# Sequence changes in a minibinder against a Lentzea RICIN domain-containing protein

The target was a RICIN domain-containing protein from Lentzea.

Target sequence: MIHRHHRGAVRIRVAHSGRCVDVWDASQDATADATQYTCSATKFNQQFAVEPTGTGSFKLRARHSGQCLEIAGRGLANKAKLHQNWCVAHRAQEWVVG

Starting binder sequence: PPPSRRKRLSLPIRPKGASPALLANPEMNEYLEADIDLDDLDPETKEELRTLLEIAGVKPPPAENFTVEDLERIQKKYPPQTFEPLQ

Co-folded model of the target and the binder:
């Protein structure tokens, strides 16, 4: 098997504002909030690696911390938060195109 | 003068199974886009892009040979978002 360790970078833009998803203060902490902030090409806490799950979804691994972007909470409110967390096999860490 | 035209790919992304309106920040209850600058791709970022396209069901071009036609084909499938308040 070919093993690839990619440090490639995508940024995640909030289409409404044009700002980027940014892990607050470049925190290394699990459950640190991800907010929107002015896009910067040099901030690793705005850069995410795409990791396929093998089932048509992918995880987004923050470059600064190695943690995965996750939807906090149960998804029952219109204001569910983004945060980073330890990468695990949870639907809350899975993203799709579309 | 007009800004230079740079090749850029913006793909809409969503949490699997969750509404985009579920994001905690009210300004983030809109659509999110994976944003990739094609003019500055290193080999690792090209692989990330090819991975996204395969997940999206779009035939990826060879890593070094993204064309305007490829971008147009991708954007026809995923049209850019338009929001009046952001002029």
């Amino acid at each position: 098997m070919i093993h690839r360790h990619h440090r490639g970078a995508v940024r995640i833009r909030v289409a409404h504002s044009g700002r980027c998803v940014d892990v607050w203060d470049a925190s290394q902490d699990a459950t640190a909030d991800a907010t929107q902030y002015t896009c910067s090409a040099t901030k690793f806490n705005q850069q995410f690696a795409v990791e396929p799950t093998g089932t048509g979804s992918f995880k987004l691994r923050a470059r600064h911390s190695g943690q995965c972007l996750e939807i906090a909470g149960r998804g029952l409110a219109n204001k569910a938060k983004l945060h980073q967390n330890w990468c695990v096999a949870h639907r809350a860490q899975e993203w799709v195109v579309g | 003068p007009p800004p230079s035209r740079r090749k850029r790919l913006s793909l809409p992304i969503r949490p699997k199974g969750a509404s985009p309106a579920l994001l905690a920040n009210p300004e983030m209850n809109e659509y999110l886009e994976a944003d990739i600058d094609l003019d500055d791709l290193d080999p690792e970022t090209k692989e990330e892009l090819r991975t996204l396209l395969e997940i999206a069901g779009v035939k990826p071009p060879p890593a070094e040979n993204f064309t305007v036609e490829d971008l147009e084909r991708i954007q026809k499938k995923y049209p850019p978002q338009t929001f009046e308040p952001l002029q």

All structures and binding outcomes described here came from computation rather than experiment.

## Design 1: P12S, A24W, I55W

The starting binder was the first baseline. Its P12 formed a backbone hydrogen bond with target G98, I55 lay against target P52 and F58, and A24 had no stable partner. The variant, set against the baseline, was predicted to be a far weaker binder. It could not be placed reliably on the target, so contacts offered no explanation, although tryptophan may have been too bulky at position 55.

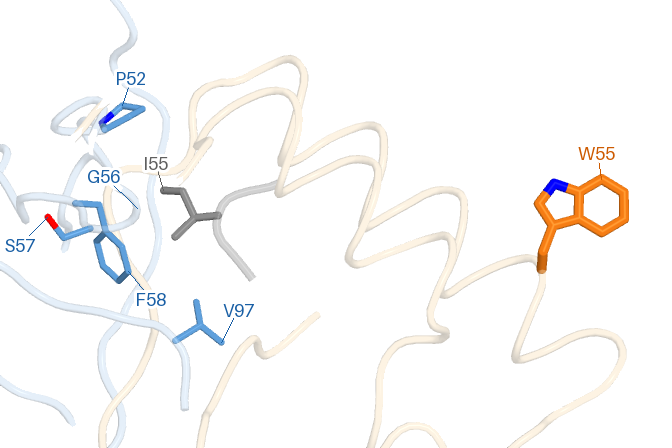
I55W overlaid on the baseline complex, with the old side chain in gray, the new one in orange and target residues, including P52, F58 and V97, in blue. Throughout, dashed lines are the polar contacts of just the one model drawn; the text goes by what most predictions agree on, which may be fewer bonds.

## Design 2: L22Y, L52K, Y78H

Binder L22 grazed the target loop around A77, L52 contacted target V50 and F58, and Y78 met target V97. For predicted binding, the changes were harmful. The binder shifted, Y22 made only glancing contact, and neither K52 nor H78 held a partner. A charged lysine probably suited the hydrophobic surface poorly.

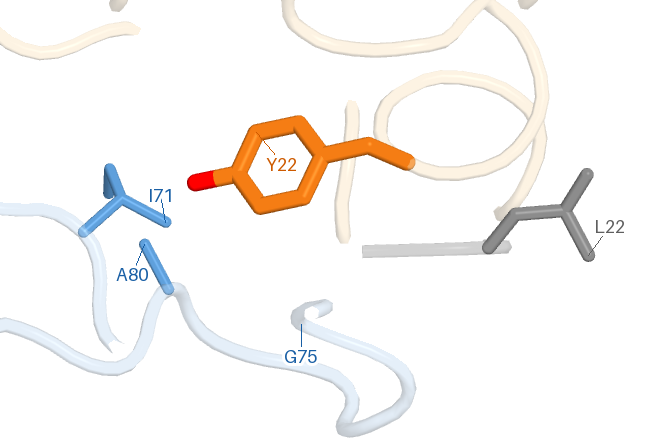
L22Y near target I71, G75 and A80, with the baseline binder overlaid on the new complex.

## Design 3: A21E, E30Y, L52E

Binder E30 touched target H16, L52 covered target V50 and F58, and A21 had no lasting contact. With these changes, the target was expected to find the binder a looser partner. In the repositioned binder, Y30 was disengaged, while E52 met target P52 and hydrogen-bonded to the backbone of target G54 and G56. These polar bonds may not have compensated for the lost leucine packing.

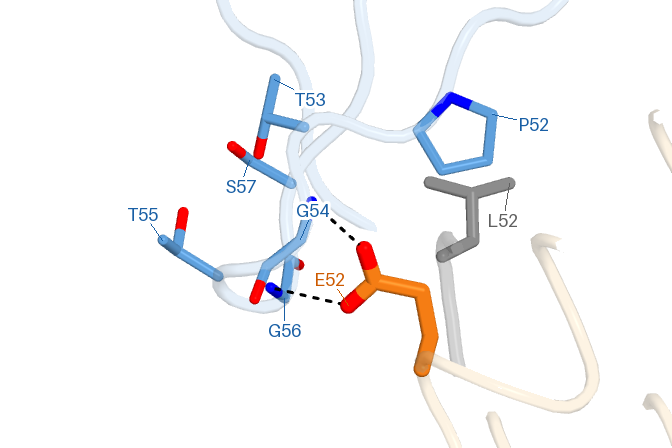
L52E near target P52, G54 and G56, with the baseline binder overlaid on the new complex.

## Design 4: I13V, R14A, A24Q

Binder I13 rested on target I12 and F58, R14 paired its backbone with target V96 and touched G98, and A24 was unengaged. The variant was modelled as a far weaker binder than the baseline. No reliable arrangement emerged. Shortening adjacent side chains may have destabilized the binder's first strand, but the cause remained unresolved.

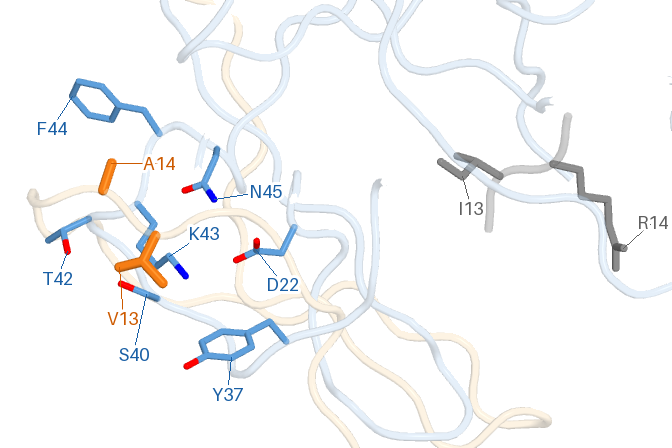
I13V and R14A overlaid on the baseline complex, with target residues including D22, Y37 and F44.

## Design 5: K16I, E47Q, T51A

Binder K16 formed a salt bridge and a backbone hydrogen bond with target E94 and touched V96. Binder T51 contacted target V50 and P52, while E47 had no regular partner. For computed binding, the changes were inconsequential, and the baseline stood. I16 retained the backbone bond and lay against target R91, E94 and V96, whereas A51 only brushed target P52. The salt bridge appeared dispensable in this combination.

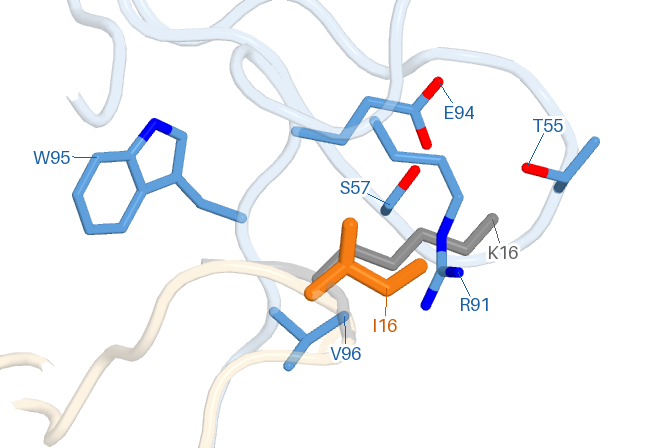
K16I with target R91, E94, W95 and V96.

## Design 6: L22I, A34F, E48H

Binder L22 skimmed the target loop around A77, and A34 scarcely reached target R11. Binder E48 touched target A49 and hydrogen-bonded to the backbone of V50. The target was predicted to find this binder a tighter partner, and all three changes entered the baseline.

F34 reached a hydrophobic patch formed by target V10, I12, F58 and L60. I22 contacted target K79, and H48 lay against target A49 and V50. Burial of the phenyl ring, where alanine had been too short, was a plausible source of the gain, although it was not tested alone.

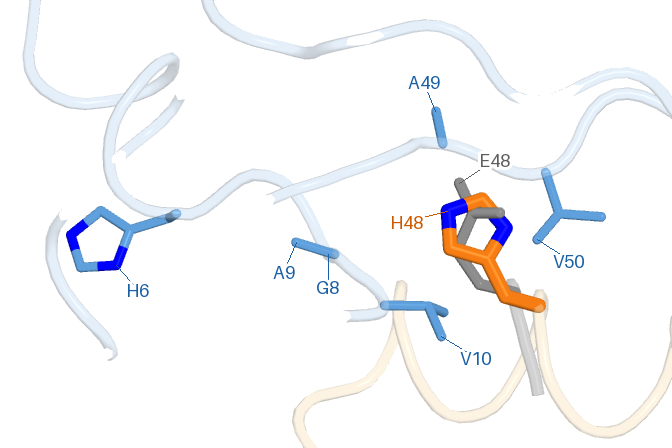
E48H with target G8, V10, A49 and V50.

## Design 7: E30N, F34M, I55R

In the new baseline, E30 touched target V14, F34 occupied the hydrophobic patch, and I55 met target G56 and F58. The variant was computed to be a weaker binder. The binder moved, and M34 kept target V10 and F58 but lost I12 and L60. N30 disengaged, and R55 made only marginal contact. Reduced nonpolar burial at positions 34 and 55 probably contributed.

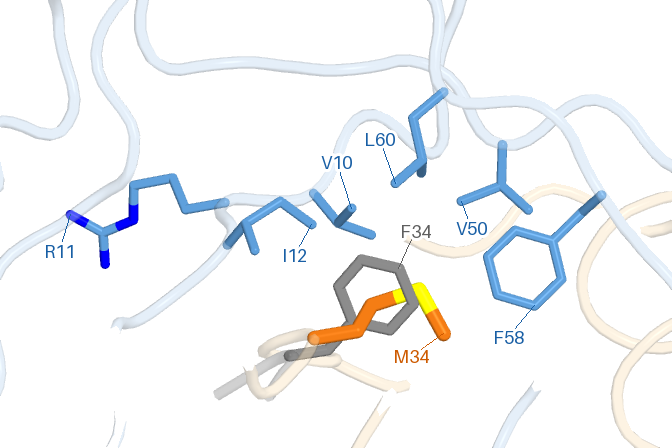
F34M with target V10, I12, F58 and L60.

## Design 8: P15A, A24F, E30D

Binder P15 sat against target I71 and W95, A24 grazed target Q36, and E30 touched target V14. For modelled binding, the combination was harmful. A15 kept the same partners, F24 gained target V14, T35, Q36 and L82, and D30 met target V14 and H16. These contacts did not explain the decline, though losing proline's rigidity may have mattered.

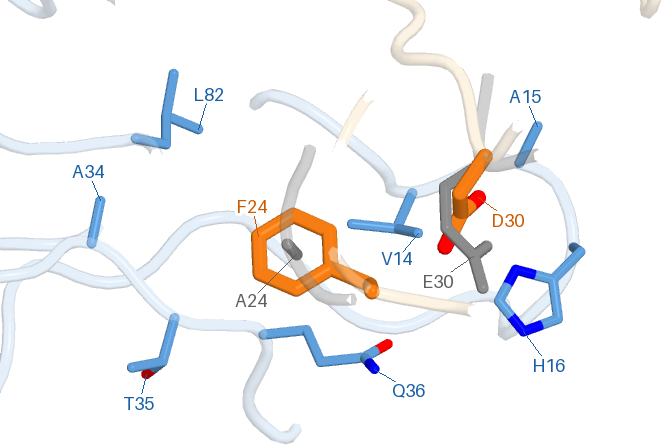
A24F and E30D near target V14, H16, Q36 and L82, with the baseline binder overlaid on the new complex.

## Design 9: E30S, Y31F, L86K

Binder E30 contacted target V14, Y31 paired its backbone with target A15, and L86 had no persistent contact. The target was expected to find this binder an essentially unchanged partner, and the baseline was retained. S30 only brushed target H16, and K86 remained free. F31 preserved the backbone bond, which presumably had no need of the tyrosine hydroxyl.

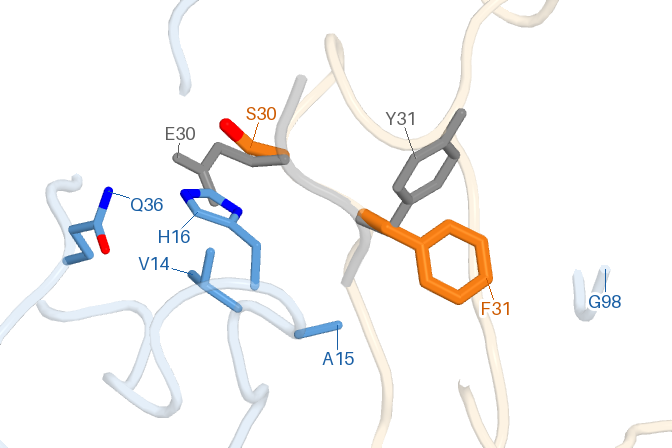
Y31F and E30S with target V14, A15 and H16.

## Design 10: S10M, H48W, L52Y

Binder S10 lightly touched target R13, H48 met target A49 and V50, and L52 covered target V50 and F58. The variant was predicted to be a roughly equivalent binder and was not adopted. M10 lay along target R13, W48 spanned target V50, F58 and V97, and Y52 moved to target V97. Tryptophan seemed to take over the surface vacated by leucine, preserving hydrophobic coverage.

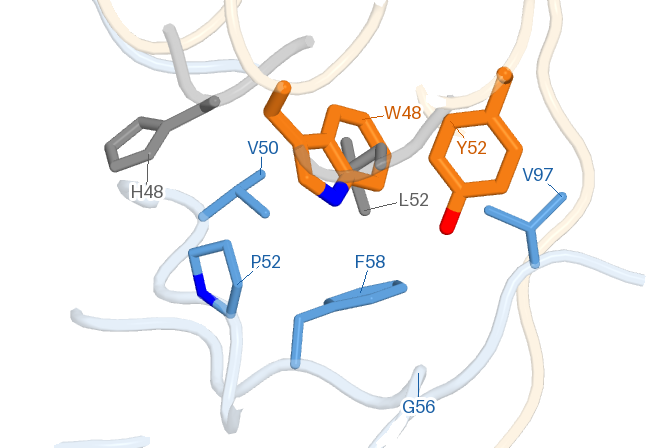
H48W and L52Y near target V50, F58 and V97, with the baseline binder overlaid on the new complex.

## Design 11: L23P, N29T, H48L

Binder L23 contacted target L82, H48 rested on target A49 and V50, and N29 lacked a stable partner. For predicted binding, the changes were detrimental. P23 lost target L82, which T29 now touched, and L48 met target G8, V10 and V50. Binder T45 also lost its hydrogen bond to the backbone of target A9. Proline, which lacks an amide hydrogen, may have disturbed the binder's first helix.

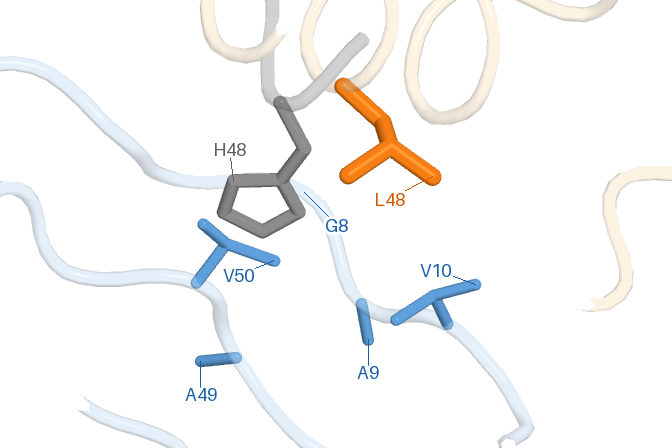
H48L with target G8, V10, A49 and V50.

## Design 12: L32I, E44D, H48L

Binder L32 nestled among target I12, V14 and W95, and H48 touched target A49 and V50. Binder E44 contacted target R7 and G8, hydrogen-bonding to the latter's backbone. With these changes, the target was predicted to find the binder a looser partner. I32 kept its neighbours and L48 reached target G8, A9, V10 and V50, but the shorter D44 retained only target R7. Binder T45 again lost its hydrogen bond, so poorer anchoring of the second helix was a possible cause.

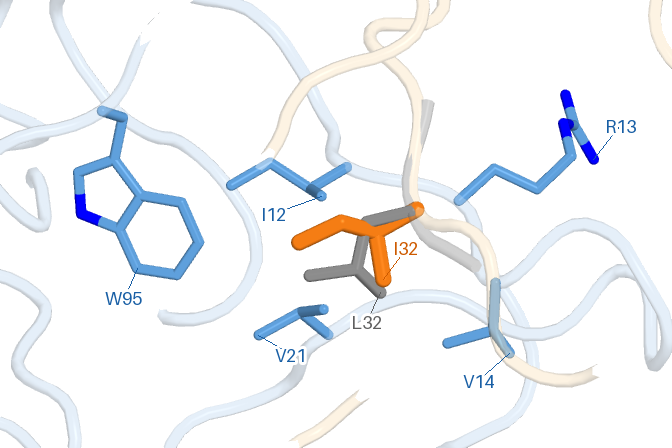
L32I with target I12, V14 and W95.

## Design 13: L11F, E33I, E44T

Binder L11 touched target V97, and E44 engaged target R7 and G8. Binder E33 formed a backbone bond and a salt bridge with target R13 and also touched A15. Against the baseline, the variant was computed to be a far weaker binder. F11 still met target V97, I33 kept the backbone bond without the salt bridge, and T44 lost target G8. Removing an acidic partner from the arginine-bearing target strand was probably costly, though its share was not isolated.

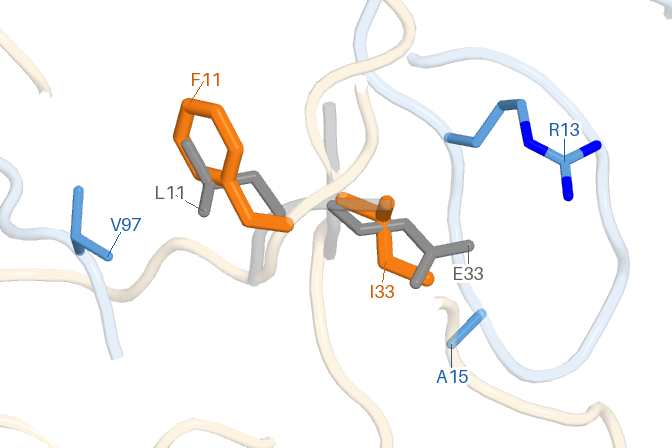
E33I and L11F with target R13, A15 and V97.

## Design 14: N29S, E30L, H48L

Binder N29 had no regular contact, E30 lay against target V14, and H48 met target A49 and V50. For predicted binding, the changes were beneficial, and this design became the baseline.

The binder's second strand slid by two residues, so that S29 paired its backbone with target A15 and Y31 with target R13. L30 occupied the site on target I12, V14 and W95 previously held by binder L32, which moved to target F58 and L60. L48 contacted target G8, V10 and V50. Because H48L had also appeared in two designs with poorer predictions, the gain more plausibly involved the new strand register, with a leucine on each part of the hydrophobic surface.

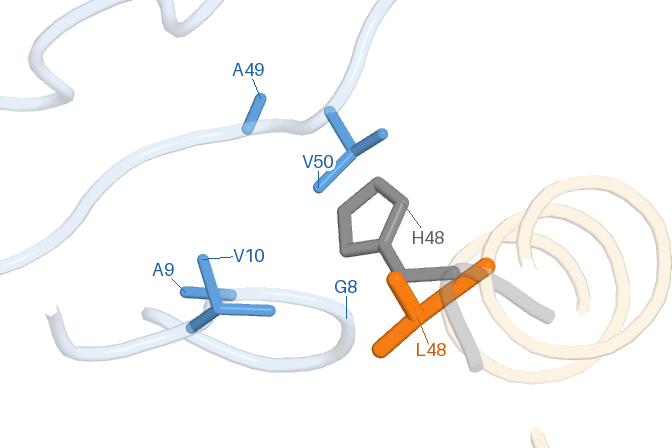
H48L with target G8, A9, V10 and V50.

## Design 15: E27T, F34Y, E44F

In the shifted baseline, E27 hydrogen-bonded to target Q36, F34 contacted only target V10, and E44 grazed target R7 and G8. The target was expected to find the variant an unchanged partner, and the changes were not kept. T27 lost the hydrogen bonds, Y34 met target A9 and V10, and F44 skimmed target G8. All three positions now appeared peripheral.

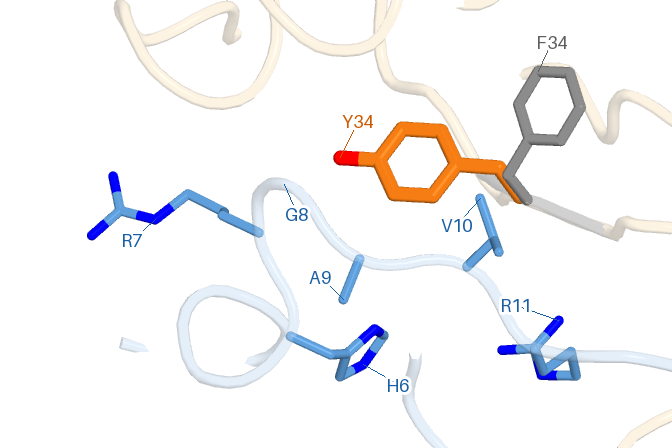
F34Y with target A9, V10 and R11.

## Design 16: F34M, D40M, D42E

Binder F34 touched target V10, D40 scarcely reached target R7, and D42 formed a salt bridge with that arginine. The variant was modelled as an equivalent binder, leaving the baseline in place. M34 kept target V10, while M40 and E42 had no lasting contacts. Methionine may have sufficed here, in contrast to design 7, because binder L32 now covered target F58 and L60.

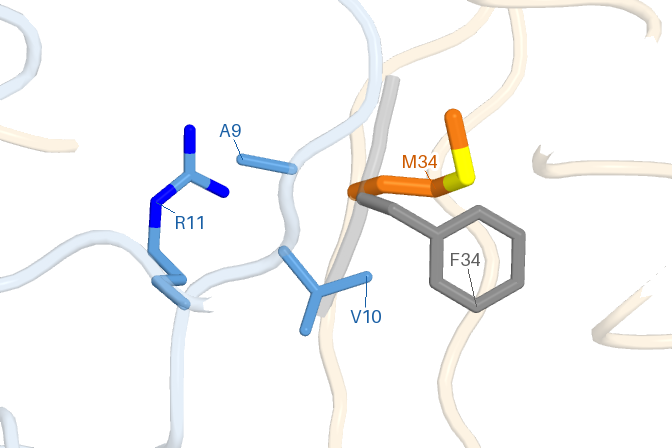
F34M with target A9, V10 and R11.

## Design 17: R14V, P26N, T51F

Binder R14 lay against target V96 and paired with its backbone, P26 touched target H16, and T51 met target P52. For computed binding, the changes made little difference and were not retained. V14 kept the backbone bond, N26 only grazed target H16, and F51 added target G56 and F58. The added aromatic contact may have offset losses elsewhere, including that between binder L48 and target V10.

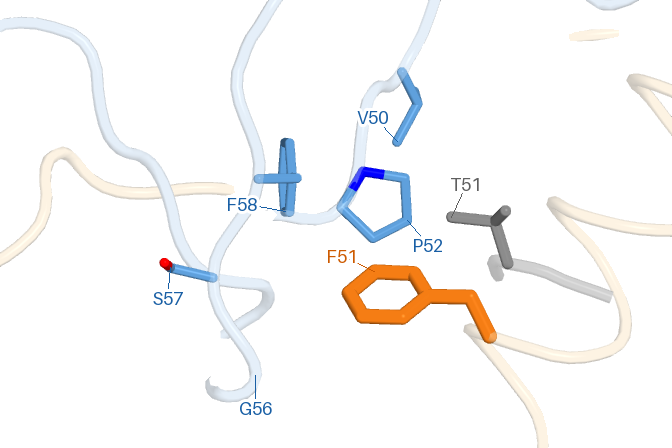
T51F with target P52, G56 and F58.

## Design 18: I22L, E44D, P79N

Binder I22 contacted target A77, E44 brushed target R7 and G8, and P79 had no stable partner. The target was predicted to find this binder a looser partner. L22 moved to target I71 and A80, D44 touched target R7, and N79 remained unengaged. Binder Q81 lost its hydrogen bond and packing with target A15, perhaps because removing proline loosened the binder's C-terminal loop.

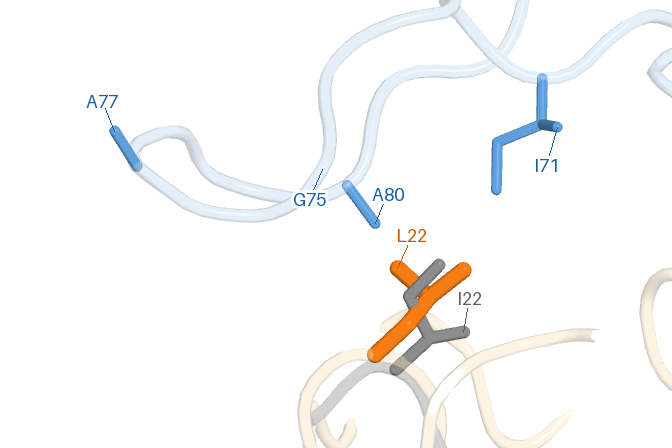
I22L with target I71, G75, A77 and A80.

## Final design: L22I, N29S, E30L, A34F, E48L

Design 14 was the best overall and was predicted to bind far better than the starting binder, with a confidently modelled interface.

Final binder sequence: PPPSRRKRLSLPIRPKGASPAILANPEMSLYLEFDIDLDDLDPETKELLRTLLEIAGVKPPPAENFTVEDLERIQKKYPPQTFEPLQ

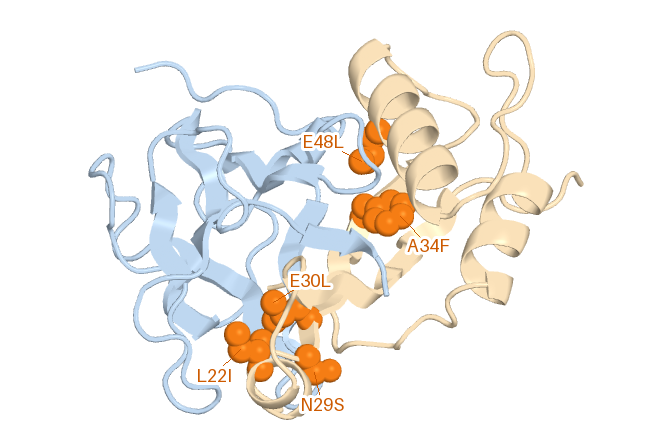
The whole final complex, with the target in pale blue, the binder in pale orange and the side chains that differ from the start as orange spheres.

## What the predictions favored

The predictions favored two binder strands paired with the target backbone. Binder P12, R14 and K16 bonded to target G98, V96 and E94, while binder S29, Y31 and E33 bonded to target A15, R13 and R11. Valine at 14 and isoleucine at 16 preserved this pairing and were tolerated.

Around these strands, the models favored nonpolar side chains. Binder P15 and L30 covered the surface around target W95, binder I13, L32 and I55 gathered on target F58, and binder F34 and L48 met target V10. Glutamate at binder position 33 complemented target R11 and R13, whereas salt bridges to target E94 and R7 appeared dispensable.

Because changes always came in groups, the features to avoid remained inferences. The predictions disfavored designs that placed charge at binder position 52, put tryptophan or arginine at 55, shortened I13, removed the acid at 33 or shortened it at 44. They also disfavored designs that introduced proline into the first helix or replaced binder P12, P15 or P79.